The nanobody covers one face of a helix on a short subunit dehydrogenase from Hyphomicrobiales, along with the strand and loop residues beside it. Small alanines line this face, with a lysine toward one end and a glutamine and a glutamate at the other. All structures and binding effects here are model predictions, and experiments might show something different.

Target sequence: MIKDKVIIITGASSGIGEATAKQLASKGGKVVLGARRIDKLKQISEDIVAAGGQAVYQELDVTNPAHSKAIAALAQESFGRVDAIFLMPASCRHRRFRPLR

Starting nanobody: QVQLQESGGGLVQAGGSLRLSCAVSGSSSDFVVKGWYRQAPGKQREFVASIVDDSITRYRDSVKGRFTISRDNAKNTVYLQMNSLKPEDTAVYYCNARDIELEDLNKLEDYWGQGTQVTVSS

Computed backbone of the complex, before any changes:
Amino acid sequence: MIKDKVIIITGASSGIGEATAKQLASKGGKVVLGARRIDKLKQISEDIVAAGGQAVYQELDVTNPAHSKAIAALAQESFGRVDAIFLMPASCRHRRFRPLR
Amino acid sequence: QVQLQESGGGLVQAGGSLRLSCAVSGSSSDFVVKGWYRQAPGKQREFVASIVDDSITRYRDSVKGRFTISRDNAKNTVYLQMNSLKPEDTAVYYCNARDIELEDLNKLEDYWGQGTQVTVSS
Repeated sequence: MIKDKVIIITGASSGIGEATAKQLASKGGKVVLGARRIDKLKQISEDIVAAGGQAVYQELDVTNPAHSKAIAALAQESFGRVDAIFLMPASCRHRRFRPLR
Repeated sequence: QVQLQESGGGLVQAGGSLRLSCAVSGSSSDFVVKGWYRQAPGKQREFVASIVDDSITRYRDSVKGRFTISRDNAKNTVYLQMNSLKPEDTAVYYCNARDIELEDLNKLEDYWGQGTQVTVSS
């Protein structure tokens, strides 16, 4: 079900966001990681790739509309589709999963 | 009828420069994302560069520092300045325009030009 799906994860540098990204990637998901902390995103992406997964990342400040457009573009540019988005803001205690198809 | 028309391709020696242009016509609204892709014979089309709005640019690693994407919204045109060209940059270059938003990813609009040949001789 997750294999070859392209999933955008906001707040991906949080503990829950990181764990979600790694779990989805381990199941064959292609993950697109967004958060403010670029250094953390780079490390998470490297961990996923080292484990044989697929990840790309980009800075995402949810208060900047251009950043939201840019991460959607990154998913399309890197993997050719977007199948789902996990909305995990850094301070939010709730995550939202929005399947597209 | 949205149409994208590339120009500026040609033959150039390694180390040279070219500037590609892509004019977008037939749309009353500007596209959020504009970009360049390329395809060499026998290979899959690959991403080269994109610009979101007027501020956020992204480049394929192999072209960073050599290529610059820019746009002129008054002319509805996107440019790719290609410097320090290498034989491996030889390809047909395609302009792309798309609208894509996190709130409505089902409404992707995606348009492609016909392509312009860039040939870099050694």

Residues are numbered sequentially along each chain, not by an antibody scheme. At the start, all three CDR loops and framework residue F47 meet the target helix, A66 to E77, while CDR3 also reaches target V82, I85, R98 and L100. Each variant is made from, and compared with, the best design so far, called the working design.

## Variant 1: V32->D

In CDR1, V32 rests against target K69. Replacing it with aspartate is predicted to boost binding. D32 keeps that contact and adds a salt bridge, and binder I100 now touches K69 too. Pairing the lysine's positive charge probably explains the gain, and D32 enters the working design.

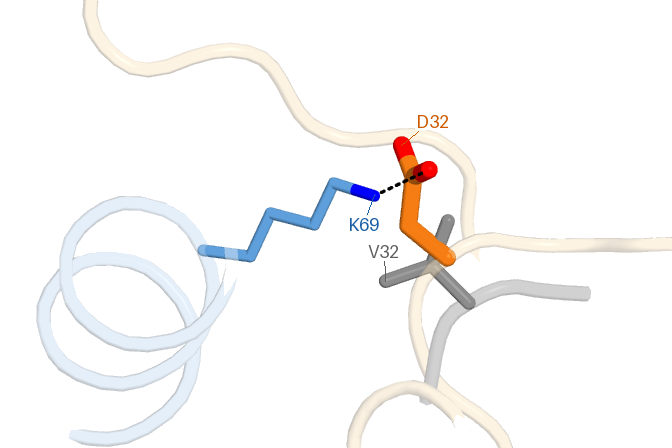
V32->D beside target K69, with the old side chain gray, the new one orange and target residues blue. Each close-up shows one of several predicted models, with close polar atoms joined by dashes; the discussion ignores those that don't recur across predictions.

## Variant 2: R58->E + L102->V

R58 in CDR2 touches target L74 and forms a salt bridge with E77, while L102 in CDR3 lies against target S68, I71 and I85. The variant scores far below the working design. It cannot be placed reliably on the target, so its contacts are unknown. Repulsion from E77 and valine's shorter reach are both plausible causes.

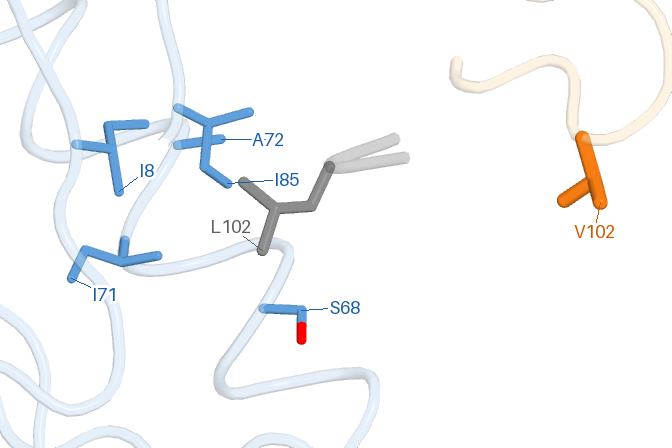
L102->V, overlaid on the earlier pose, with target I8, S68, I71, A72 and I85.

## Variant 3: R58->Y + I100->L

Tyrosine replaces the arginine that meets target L74 and E77, and leucine replaces the CDR3 isoleucine on target K69 and A72. The pair is predicted to be very harmful. Again no dependable pose emerges. Losing the salt bridge or changing the branching at position 100 could matter, but the effects cannot be separated.

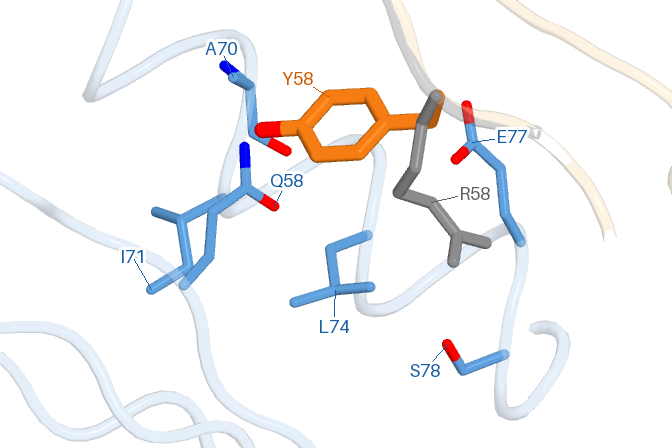
R58->Y, overlaid on the earlier pose, with target Q58, A70, I71, L74, E77 and S78.

## Variant 4: L105->I

L105 in CDR3 contacts target V82 and L100. The mutation is predicted to be harmless but brings no gain, so leucine stays. I105 retains only V82, which suggests that touching target L100 from here is dispensable.

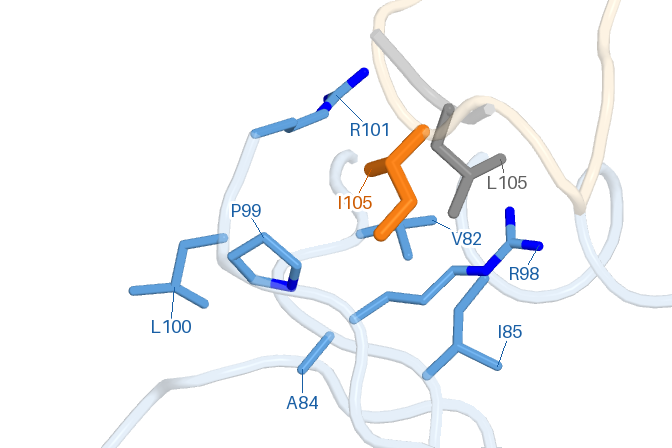
L105->I with target V82, A84, I85, R98, P99, L100 and R101.

## Variant 5: R98->N

The binder's R98, in CDR3, only grazes target Q76. With asparagine there, the design is inferior by the score. N98 makes no lasting target contact, and binder I100 loses target K69. The arginine may help support the loop's shape, a role its slight contact would not reveal.

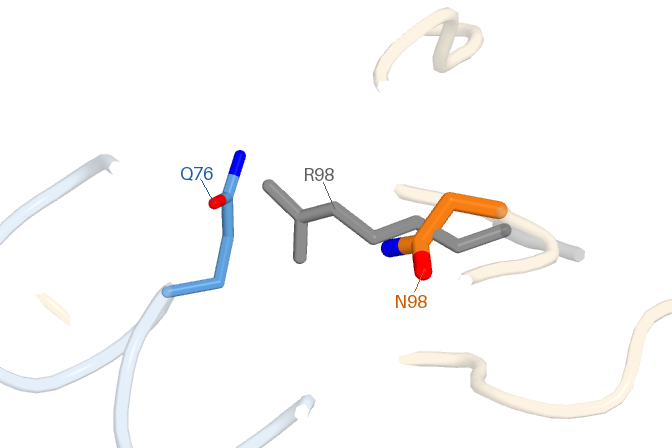
Binder R98->N near target Q76.

## Variant 6: L105->F

An aromatic ring replaces the leucine lying on target V82 and L100. This variant scores about level with the working design and is not adopted. F105 keeps both contacts and adds target A72, Q76 and I85. The patch evidently has room for a ring, but wider contact alone brings no predicted benefit.

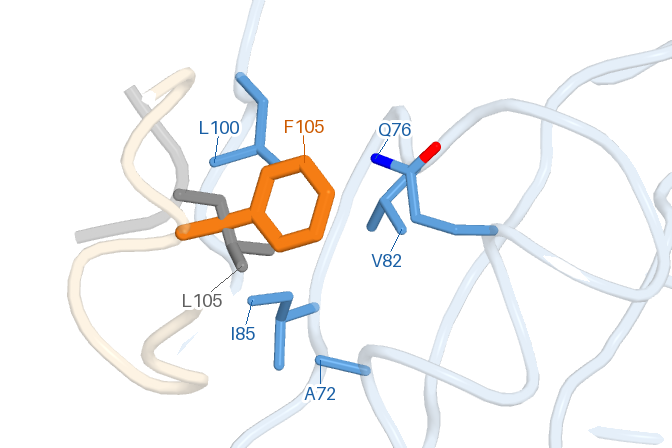
L105->F with target A72, Q76, V82, I85 and L100.

## Variant 7: S50->A + N106->Y

S50 in CDR2 hydrogen-bonds to target E77, and N106 in CDR3 brushes target R101. The variant is expected to be a much weaker binder. The pose shifts, A50 has no stable partner, and Y106 settles against target P99. Removing the hydroxyl that served E77 is a likely cost, although the tyrosine could contribute.

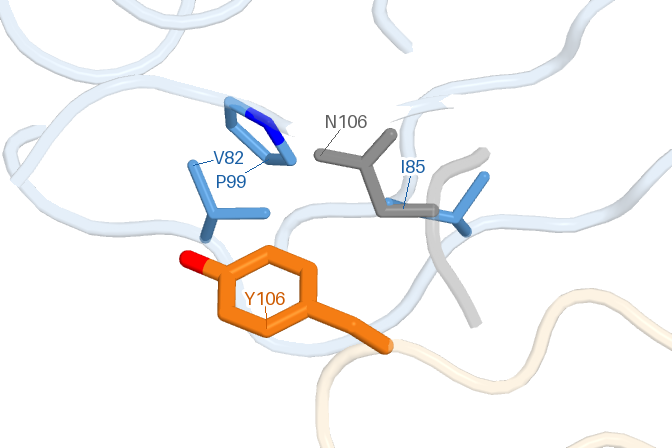
N106->Y, with the old binder overlaid on the new pose, beside target V82, I85 and P99.

## Variant 8: D104->E + N106->Y

Both mutations lie in CDR3, where D104 has no consistent target contact and N106 just reaches target R101. Predicted binding is essentially unchanged, and neither is kept. E104 stays unengaged, Y106 touches target L100, and binder I100 gains target A73. Tolerance of tyrosine here points toward S50->A as the problem in variant 7, without proving it.

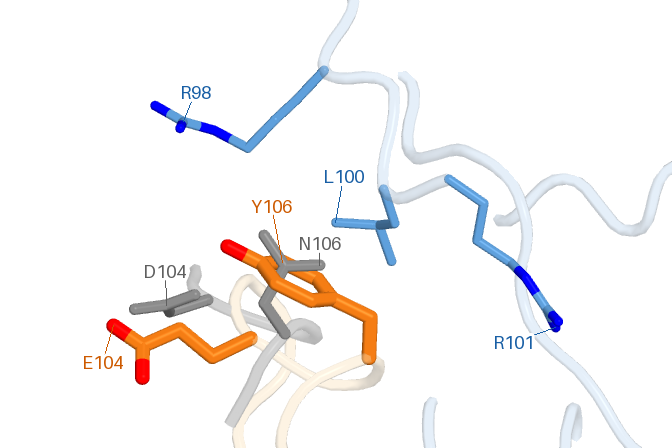
D104->E + N106->Y with target R98, L100 and R101.

## Variant 9: L102->W

Binder L102 sits against target S68, I71 and I85. Tryptophan there is neither superior nor inferior by the score, so leucine remains. W102 adds target A72, binder R58 packs against target E77, and binder R98 gains packing and a hydrogen bond with target Q76. The site seems to accept bulk, but the contacts do not explain the lack of gain.

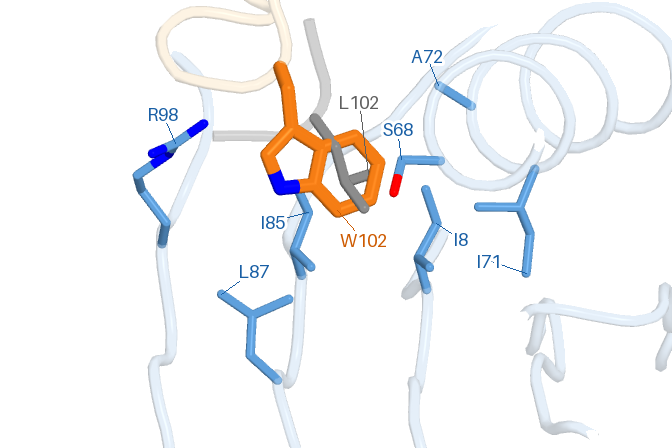
L102->W with target I8, S68, I71, A72, I85, L87 and R98.

## Variant 10: I56->W + D104->E

I56 in CDR2 covers target A66, H67 and A70, while binder D104 has no regular partner. Together the mutations are predicted to diminish binding sharply. W56 loses A66 and E104 remains free, although binder R58 and L102 gain packing on target E77 and I8, respectively. Since E104 is tolerated in variant 8, the likelier cause is an indole fitting poorly against this end of the helix.

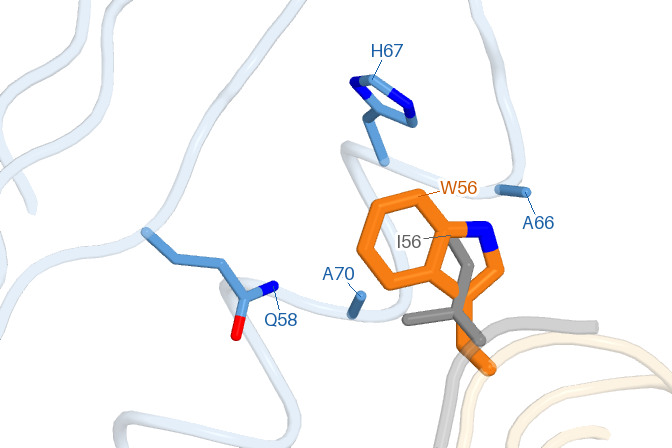
I56->W with target Q58, A66, H67 and A70.

## Variant 11: R58->N + E101->D

Both side chains become shorter: R58, which touches target L74 and pairs with E77, and E101 in CDR3, which has no persistent target contact. The combination is predicted to be helpful, and both mutations join D32 in the working design.

The pose shifts, with N58 hydrogen-bonding to target E77 and D101 still unengaged. Binder R98 gains a hydrogen bond to target Q76, L102 reaches target K69, and L105 reaches target A72. In exchange, target K69 loses its contact with binder V52 and its salt bridge with binder D53, and binder I100 leaves A72. A compact polar residue at 58 may let CDR3 seat better, though D101 could also influence the loop.

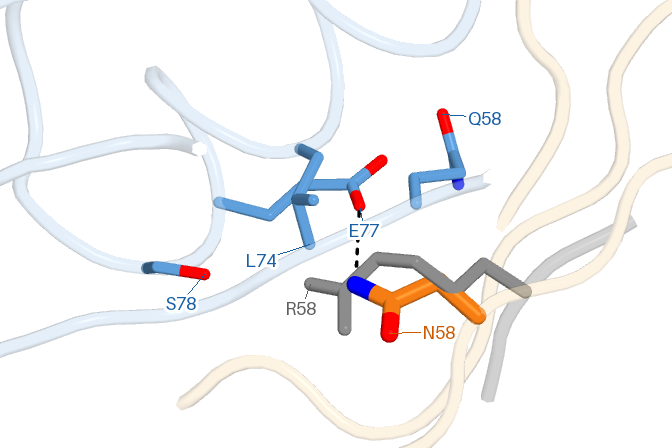
R58->N with target Q58, L74, E77 and S78.

## Variant 12: S28->N + N58->R

S28 in CDR1 makes no sustained target contact, and binder N58 hydrogen-bonds to target E77. This variant scores below the new working design. R58 regains target L74 and the E77 salt bridge, binder V52 and D53 recover target K69, and binder R98 also pairs with E77. Because N28 stays unengaged, the arginine is the likelier cause, perhaps through its bulk. Extra salt bridges do not guarantee better predicted binding.

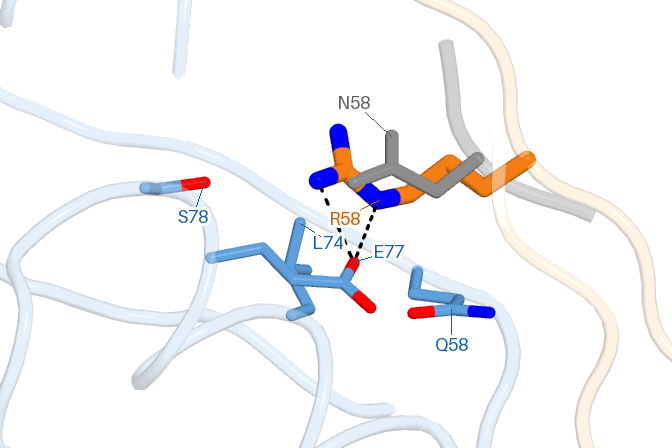
N58->R with target Q58, L74, E77 and S78.

## Variant 13: D104->N

Binder D104 now lightly touches target R101. Neutralizing it is predicted to be harmless, with no advantage, and aspartate stays. N104 makes the same marginal contact, so the charge here probably contributes little.

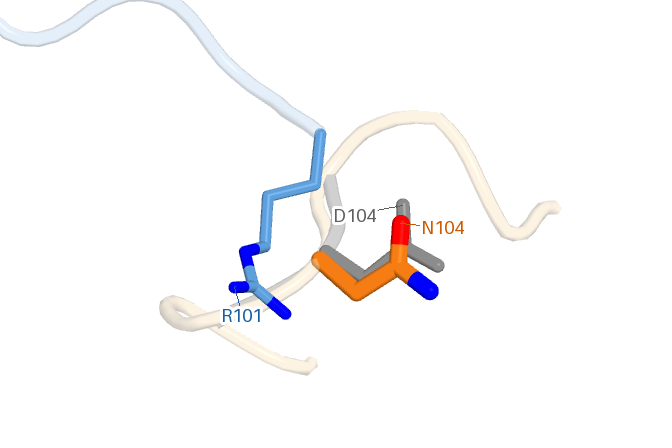
D104->N near target R101.

## Variant 14: I100->W

Binder I100 leans on target K69. With tryptophan in its place, the design is far inferior by the score. W100 lies over target A72, A73 and Q76 instead. Binder R98 loses its hydrogen bond to Q76, and binder L102 and L105 lose K69 and A72, respectively. The large ring appears to crowd its CDR3 neighbors away from the helix.

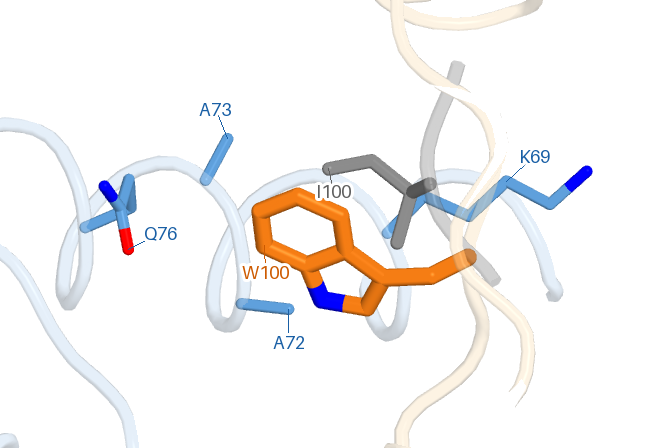
I100->W with target K69, A72, A73 and Q76.

## Variant 15: D101->E + L105->F

Binder D101 has no stable target partner. L105 contacts target A72, V82, I85 and L100 and makes a backbone hydrogen bond with Q76. The variant is expected to be a weaker binder. F105 keeps all these contacts and adds target I8, binder R98 gains a salt bridge to target E77, and E101 remains free. The contacts do not explain the decline. Phenylalanine's neutrality in variant 6 hints that D101 matters indirectly, but the pose has changed since then.

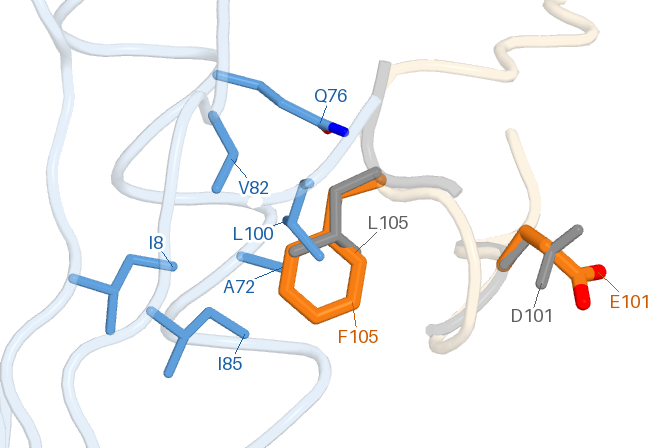
D101->E + L105->F with target I8, A72, Q76, V82, I85 and L100.

## Variant 16: I56->M + N58->Q

Two CDR2 side chains lengthen: I56, on target A66, H67 and A70, and N58, hydrogen-bonded to target E77. The result scores far below the working design. M56 trades A66 for target Q58, while the binder's Q58 touches target L74 and loses the E77 bond. Both longer chains may overshoot their partners, though neither mutation is tested alone.

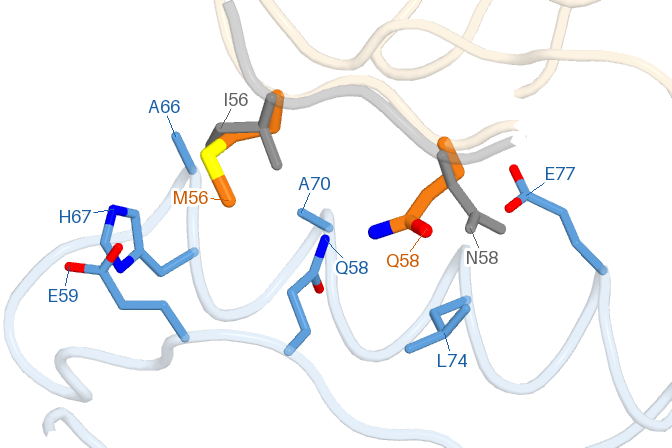
I56->M + N58->Q with target Q58, E59, A66, H67, A70, L74 and E77.

## The final design

The best design is variant 11, which carries V32->D + R58->N + E101->D. It scores far above the starting nanobody, and its interface is predicted with confidence.

Final sequence: QVQLQESGGGLVQAGGSLRLSCAVSGSSSDFDVKGWYRQAPGKQREFVASIVDDSITNYRDSVKGRFTISRDNAKNTVYLQMNSLKPEDTAVYYCNARDIDLEDLNKLEDYWGQGTQVTVSS

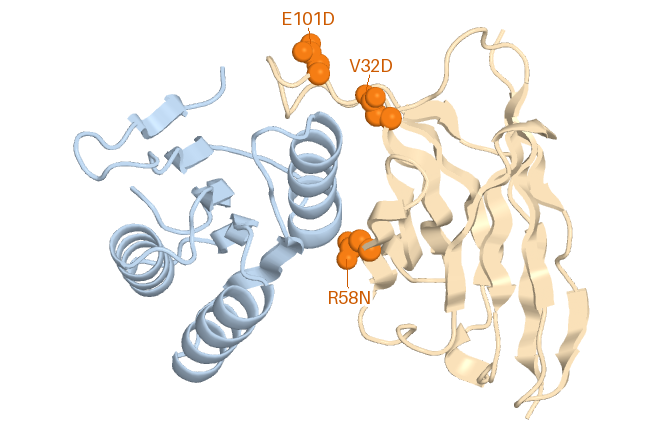
The final complex, with the target pale blue, the binder pale orange and side chains that differ from the start as orange spheres.

## What this target wants

The predictions favor polar partners for the helix's charged residues and moderately sized hydrophobic side chains along its face. An aspartate at binder position 32, facing target K69, is the one gain traced to a single mutation. Target E77 is best served by short hydrogen-bond donors, S50 and N58, with F47 alongside, although N58's advantage cannot be separated from that of D101.

Isoleucine is favored at binder positions 56 and 100, while V33 and V52 cover target A73 and A70. Binder R98, which hydrogen-bonds to target Q76, is preferred over asparagine. Hydrophobic residues suit 102 and 105, but aromatic ones offer no predicted gain over leucine. At the edge, binder E103 pairs with target R98, N106 bonds to the backbone of target V82, and L108 touches target Q76, while position 104 appears permissive.

The predictions argue against tryptophan at 100. Less directly, since the evidence comes from paired mutations, they also discourage removing the S50 hydroxyl or using side chains longer or bulkier than isoleucine at 56 and asparagine at 58.